# Editing a nanobody against a Streptomyces bacterial Ig domain-containing protein

The target, a Streptomyces bacterial Ig domain-containing protein (possibly one domain of it): MQITALHDEDGDPNTPQDGYYADTTVAANAQSSSVSYQVNKKKVKAGDILTVQDKVTLPKGVERAGTEVFLQTYWDSEYHVKTTTEDDGFFVLSVRVSREGDTFRLRTAPTDLYVAGTDQPLPITNTSLPRT

The starting nanobody: QVQLQESGGGLVQAGGSLRLSCAASGTLDNVLMTGWYRQAPGKERELVAGIIEDFPPVYADSVKGRFTISRDNAKNTVYLQMNSLKPEDTAVYYCAVRLIGSGPYVTSTKYWGQGTQVTVSS

Co-folded model of the target and the binder:
């Protein structure tokens, strides 16, 4: 009589306290928003209008107040445009691309103490940037 | 400097259909989005459907498969075909236009129509 238990170590769930993460620090129940997006162009030049739209998704049970969404098109993140999502998370943003636009990111603001924002690189190439 | 005129609202039995129209006039350069919103009594105004340049139309989850937004560019008119109507669709429906702001930091400007009542009886 031998029972070979198929020990189900099938990747402990990705919870911090369960072992793969043998770390005594537990994240403070932070949750993240997520963002999905579509862009009207992946290759842009100075003067083009870049439009980004789709949806921010909040964790289940989070209040459905509007979320701030930022479109960054320059390395200095203080230079951006923003909007607030509709109740279902929909957003649309546009910006006129500058010659110097070198960084394209979509970011969301935290919605409360326990829901962190996100920061999403965009697959945009500015063909007006100077060549190295 | 955009004027919007909605029409086509009314009373309809559940399961019925209506077609809303939004005729736009004025300065229509740099339109980001044309959309339909609705506001039921005691509720906040919500986006129902929208047309965004270069994208497929967007719809609220509650109306997907039942409502269709379309545009007639020759008439500067946007339509909302509403099928399989439910009492929960009862609201004032507003047409709105968002313009792209002029300049890198200018928030887009939104213009509203006066609204058209849709009432769905059970």
């Amino acid at each position: 009589m031998q029972i070979t238990a198929l020990h189900d170590e099938d990747g402990d769930p990705n919870t911090p306290q369960d072992g793969y993460y043998a770390d005594t620090t537990v994240a403070a129940n932070a949750q993240s928003s997520s963002v999905s997006y579509q862009v009207n162009k992946k290759k842009v030049k100075a003067g083009d209008i870049l439009t980004v739209q789709d949806k921010v998704t909040l964790p289940k049970g989070v209040e459905r107040a509007g979320t701030e969404v930022f479109l960054q098109t320059y390395w200095d993140s203080e230079y951006h445009v923003k909007t607030t999502t509709e109740d279902d998370g929909f957003f649309v943003l546009s910006v006129r691309v500058s010659r110097e636009g070198d960084t394209f990111r979509l970011r969301t603001a935290p919605t409360d103490l326990y829901v962190a924002g996100t920061d999403q690189p965009l697959p945009i190439t500015n063909t007006s940037l100077p060549r190295t | 400097q955009v004027q919007l005129q909605e029409s086509g609202g009314g009373l309809v039995q559940a399961g019925g259909s209506l077609r809303l129209s939004c005729a736009a006039s004025g300065t229509l350069d740099n339109v980001l989005m044309t959309g339909w919103y609705r506001q039921a009594p005691g509720k906040e105004r919500e986006l129902v459907a929208g047309i965004i340049e270069d994208f497929p139309p967007v719809y609220a989850d509650s109306v997907k498969g039942r409502f269709t937004i379309s545009r007639d560019n020759a008439k500067n008119t946007v339509y909302l075909q509403m099928n399989s109507l439910k009492p929960e669709d009862t609201a004032v429906y507003y047409c709105a236009v968002r313009l792209i702001g002029s300049g890198p930091y200018v928030t887009s400007t939104k213009y509203w129509g006066q609204g058209t009542q849709v009432t769905v009886s059970s």

Residues are numbered sequentially along each chain, not by an antibody scheme. The site lay mostly on the target's strands. Its hydrophobic Phe90 and Val92 met the binder's CDR1 and CDR2, while a more polar patch around its Asn40 and Gln53 met CDR2. In the target's loops, Tyr79 touched CDR3 and Glu86 touched the framework. All structures and outcomes here came from comparing computer predictions, not from measurement.

Trial 1. The edits I52R + P104A + Y105R were made to the starting design. Binder Ile52 had rested on target Phe90 and Val92, binder Pro104 had grazed target Val81, and binder Tyr105 had leaned on target Tyr79. Computed binding fell sharply, and no reliable pose emerged. Placing a charge against hydrophobic surface may have been costly.

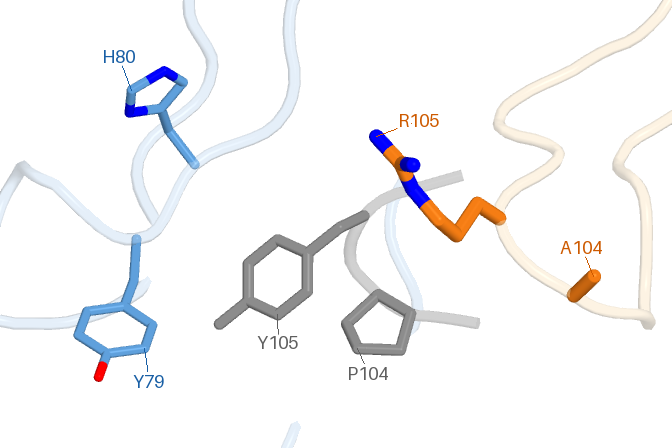
Y105R and P104A on the earlier pose near target Tyr79 and His80, with old side chains gray, new ones orange and target residues blue. Only one of the repeated predictions is pictured each time, with dashes for its possible hydrogen bonds; the discussion ignores those that don't recur across predictions.

Trial 2. L32A + F55W + R98I altered binder Leu32, which touched target Val92, and binder Arg98, which hydrogen-bonded to that residue's backbone. Binder Phe55 had spread across target Gln38, Val39, Asn40, Thr51 and Gln53. The variant underperformed the start in silico and could not be placed with confidence. Alanine may have been too small, or tryptophan too large.

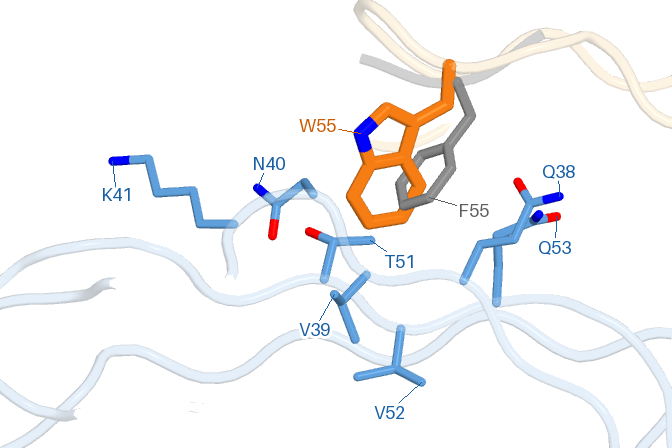
F55W on the earlier pose, near target Gln38, Asn40 and Gln53.

Trial 3. D54R + F55L changed neighbors in CDR2: Asp54, against target Asn40, and Phe55, over the surrounding patch. The pair was predicted to destabilize the complex greatly. No dependable pose remained to explain why, though reversing a charge and removing a flat ring were both plausible causes.

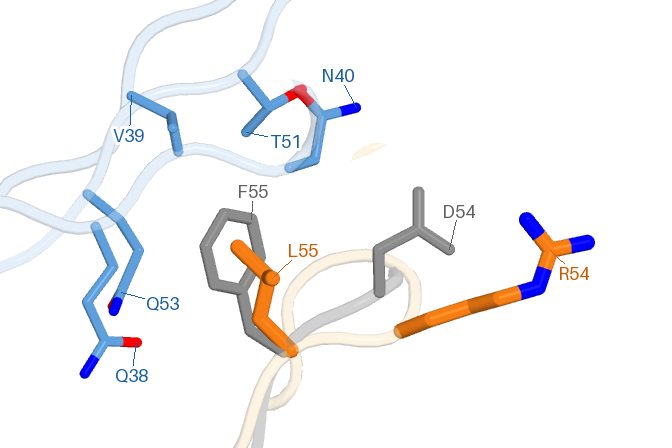
F55L and D54R on the earlier pose, near target Asn40 and Gln53.

Trial 4. F55T + V58W + I100T replaced the same binder ring, along with Val58, which lay against target Phe90, and Ile100, which skimmed target Ile49 and Ser94. Computed binding dropped far below that of the start, still the current lead. The pose was uncertain, but the threonines offered less nonpolar surface and tryptophan may have crowded target Phe90.

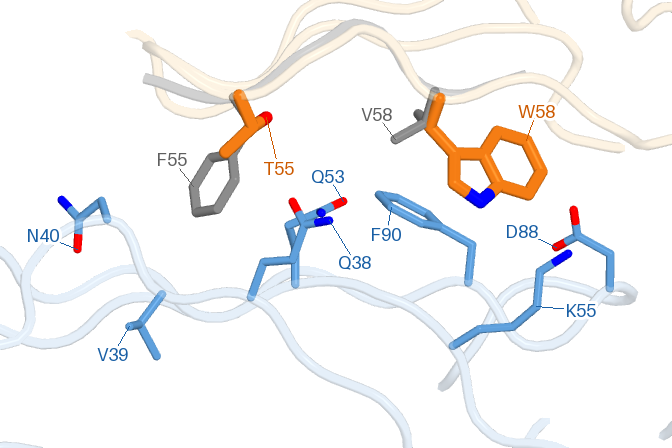
F55T and V58W on the earlier pose, near target Asn40, Gln53 and Phe90.

Trial 5. R98M + V106T edited CDR3, where Arg98 bonded to the backbone of target Val92 and Val106 had no lasting contact. Computed binding went up, and this became the current lead. Met98 and Thr106 only brushed target Val92 and Val81, respectively, while binder Asn30 gained a hydrogen bond to target Arg96. Removing a charge beside hydrophobic surface perhaps outweighed the lost backbone bond.

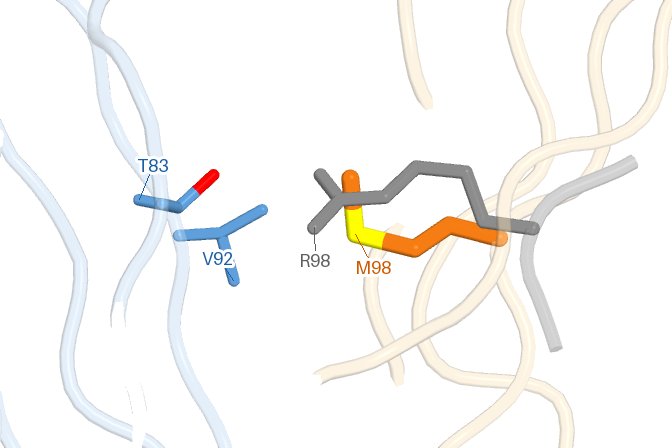
R98M beside target Thr83 and Val92.

Trial 6. In L32I + E53P + I100L, binder Leu32 had touched target Val92 and Ser94, binder Ile100 had touched target Ile49 and Ser94, and binder Glu53 had no regular partner. The variant outperformed the current lead in silico and replaced it. Ile32 kept the same partners, Pro53 found none, and Leu100 also reached target Val95. Binder Ile52 picked up target Gln53, and binder Asn30 traded its bond to target Arg96 for contact with Ile49. A closer hydrophobic fit or a proline-stiffened CDR2 could have been responsible.

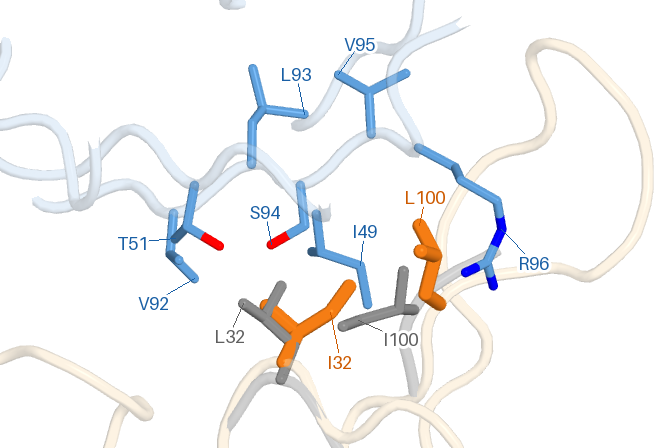
I100L and L32I near target Ile49, Val92, Ser94 and Val95.

Trial 7. I52F + Y105R changed binder Ile52, against target Gln53, Phe90 and Val92, and binder Tyr105, against target Tyr79. A large destabilization was predicted, with no trustworthy pose. Trial 1 had also changed both positions, so crowding at 52 could not be separated from losing the ring at 105.

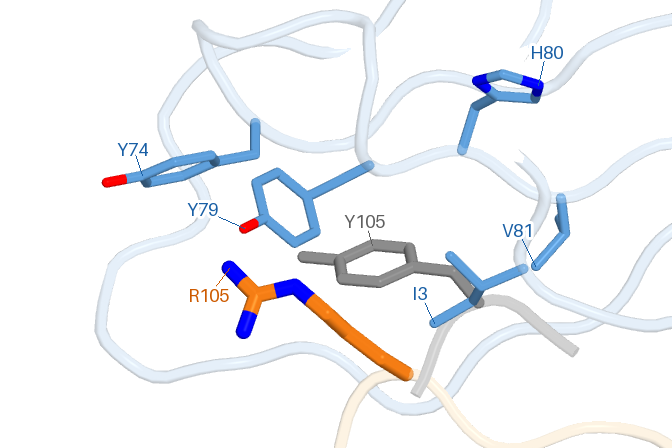
Y105R near target Tyr74, Tyr79 and His80.

Trial 8. L100F + K110H replaced binder Leu100, which lay on target Ile49, Ser94 and Val95, and binder Lys110, which had no consistent contact. Computed binding held about level, and the edits were not kept. Phe100 retained those partners in a shifted pose that gained contacts with target Glu78, Tyr79 and Arg96 but lost others, including binder Asp61's salt bridge to target Lys55. This patch apparently accepted a ring without rewarding it.

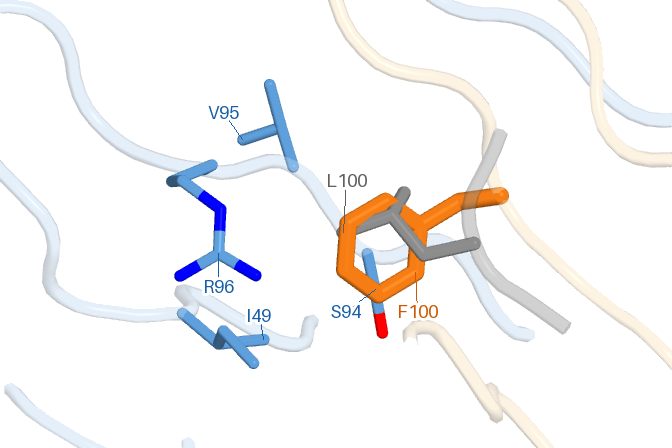
L100F near target Ile49, Ser94, Val95 and Arg96.

Trial 9. F55N + L100M altered binder Phe55, on the target's Asn40 patch, and binder Leu100, on its Ile49 patch. The variant underperformed the current lead by a wide margin in silico. Met100 kept leucine's partners, but Asn55 held only target Gln53. The pose moved, separating binder Ile52 from target Phe90 and binder Asp54 from target Asn40. Losing the ring seemed the likelier cause.

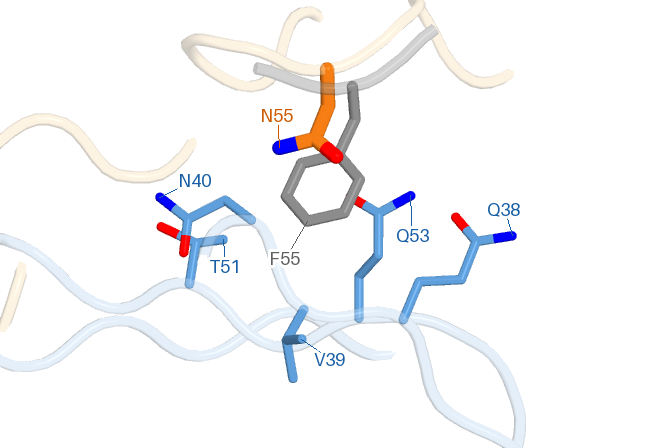
F55N near target Gln38, Asn40 and Gln53.

Trial 10. F55R + T106Y exchanged the binder's ring over target Asn40 and enlarged binder Thr106, which lightly touched target Val81. Computed binding went down steeply, leaving the pose unresolved. Flexible, charged arginine was probably a poor substitute for phenylalanine, though tyrosine's bulk may have contributed.

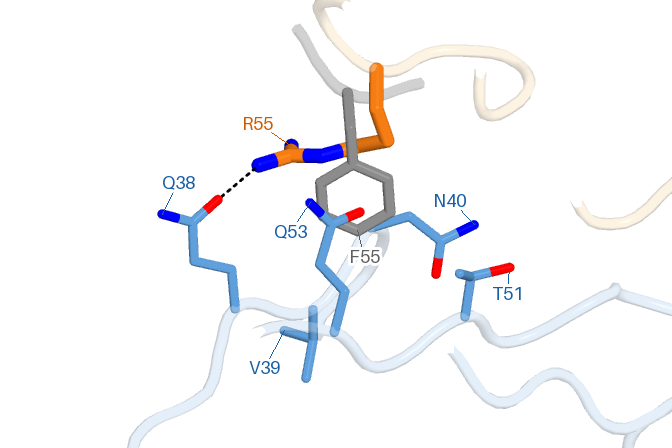
F55R near target Val39, Asn40 and Thr51.

Trial 11. N30T + D54N changed binder Asn30, against target Ile49, and binder Asp54, now hydrogen-bonded to target Asn40. Predicted stability hardly changed, so the current lead stayed. Thr30 kept target Ile49 and bonded to Arg96, binder Lys110 formed a salt bridge with target Glu86, and Asn54 lost the hydrogen bond. Gains and losses may have canceled.

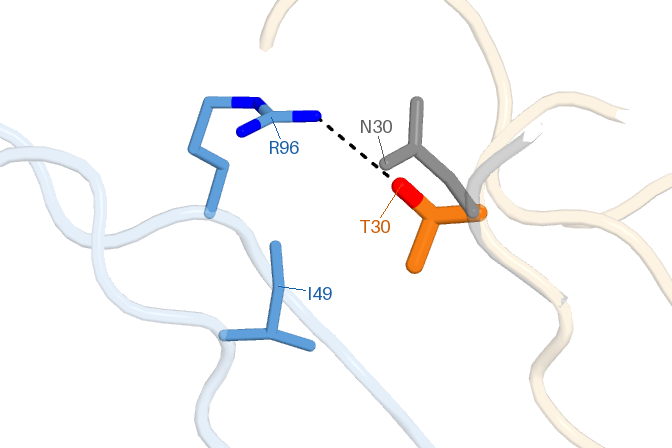
N30T near target Ile49 and Arg96.

Trial 12. S102R + T107N altered two CDR3 residues without persistent target contacts. The edits were predicted to stabilize the complex and were carried forward. Arg102 found no steady partner, but Asn107 hydrogen-bonded to the backbone of target Lys82. Binder Met33 reached target Val92, binder Tyr105 reached target Tyr74, and binder Lys110 paired with target Glu86, while binder Asp61 lost its salt bridge. Asparagine's longer reach may have anchored the loop, although neither edit was tested alone.

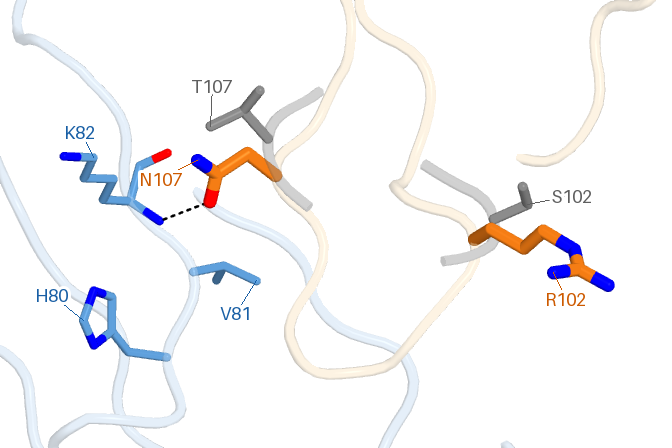
T107N and S102R with target His80, Val81 and Lys82.

Trial 13. F55V + Y105L + K110R changed the binder's Phe55, on the target's Asn40 patch; Tyr105, against target Tyr74, Tyr79 and His80; and Lys110, paired with target Glu86. Computed binding plunged, and no convincing pose was found. Since arginine preserved the charge, the two lost rings were the stronger suspects.

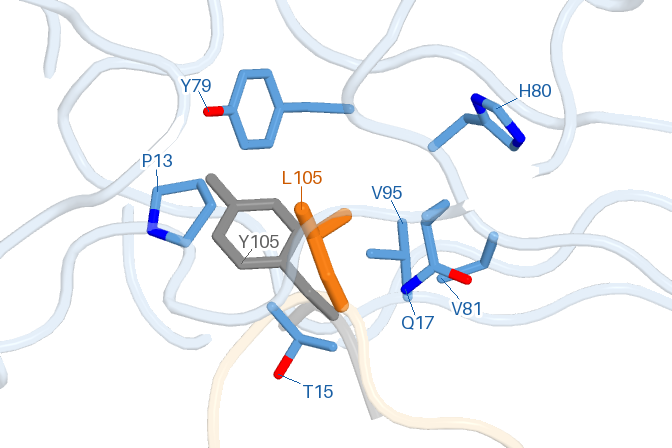
Y105L near target Tyr79, His80 and Val81.

Trial 14. D54G + T106L replaced binder Asp54, bonded to target Asn40, and binder Thr106, at the edge of target Val81. In silico, the variant underperformed the current lead. Gly54 lost contact, Leu106 still only grazed its partner, and binder Tyr37 and Lys110 lost packing and a salt bridge, respectively, with target Glu86. Glycine probably cost a hydrogen bond and loosened the loop, with little return from leucine.

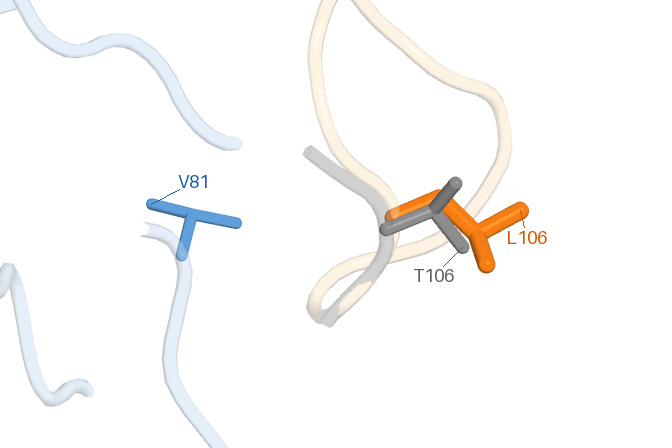
T106L beside target Val81.

Trial 15. M33W + F55T changed binder Met33, on target Phe90 and Val92, and binder Phe55, over the target's Asn40 patch. These edits were predicted to destabilize the complex severely. Trp33 kept both partners and bonded to target Gln53, but Thr55 scarcely reached its patch. The pose shifted, and despite new CDR2 contacts, binder Ile32 left target Val92 and binder Ile52 left target Phe90. The new bonds apparently could not repay the lost packing.

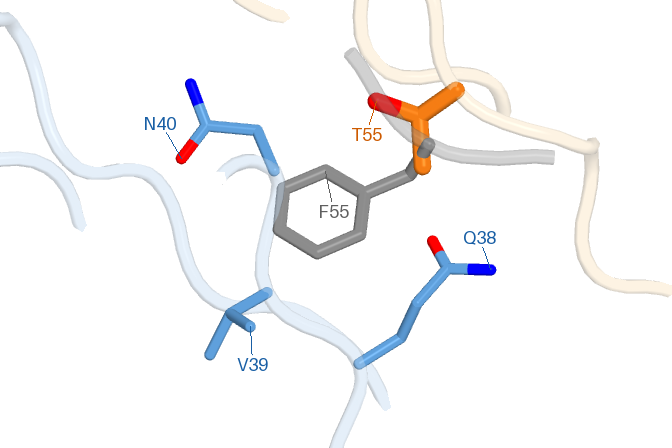
F55T near target Gln38, Val39 and Asn40, with the old binder laid onto the new pose.

The best design came from trial 12 and far outperformed the start in silico, with a confidently predicted interface. It carried L32I + E53P + R98M + I100L + S102R + V106T + T107N.

Its sequence: QVQLQESGGGLVQAGGSLRLSCAASGTLDNVIMTGWYRQAPGKERELVAGIIPDFPPVYADSVKGRFTISRDNAKNTVYLQMNSLKPEDTAVYYCAVMLLGRGPYTNSTKYWGQGTQVTVSS

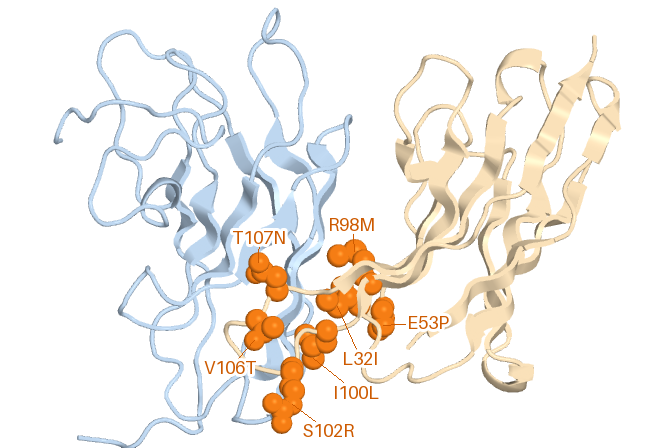
The final complex, with the target pale blue, the binder pale orange and side chains that differ from the start as orange spheres.

Against this target, the predictions favored moderately sized hydrophobic side chains over its Phe90 and Val92, supplied by binder Ile32, Met33, Leu47, Ile52, Val58 and Met98. Binder Leu100 suited the target's Ile49 and Val95, and phenylalanine was tolerated there. They also favored two aromatic binder residues: Phe55 across the target's Asn40 patch, and Tyr105 beside target Tyr74, Tyr79 and His80. Polar links completed the interface, from binder Asp54 to target Asn40, binder Asn107 to the backbone of target Lys82, and binder Tyr37 and Lys110 to target Glu86.

On the binder, the predictions argued most consistently against replacing Phe55. They also disfavored removing the ring at 105, putting charge or bulk at 52, and using glycine or arginine at 54. Because every trial combined edits, each of these preferences remains an inference.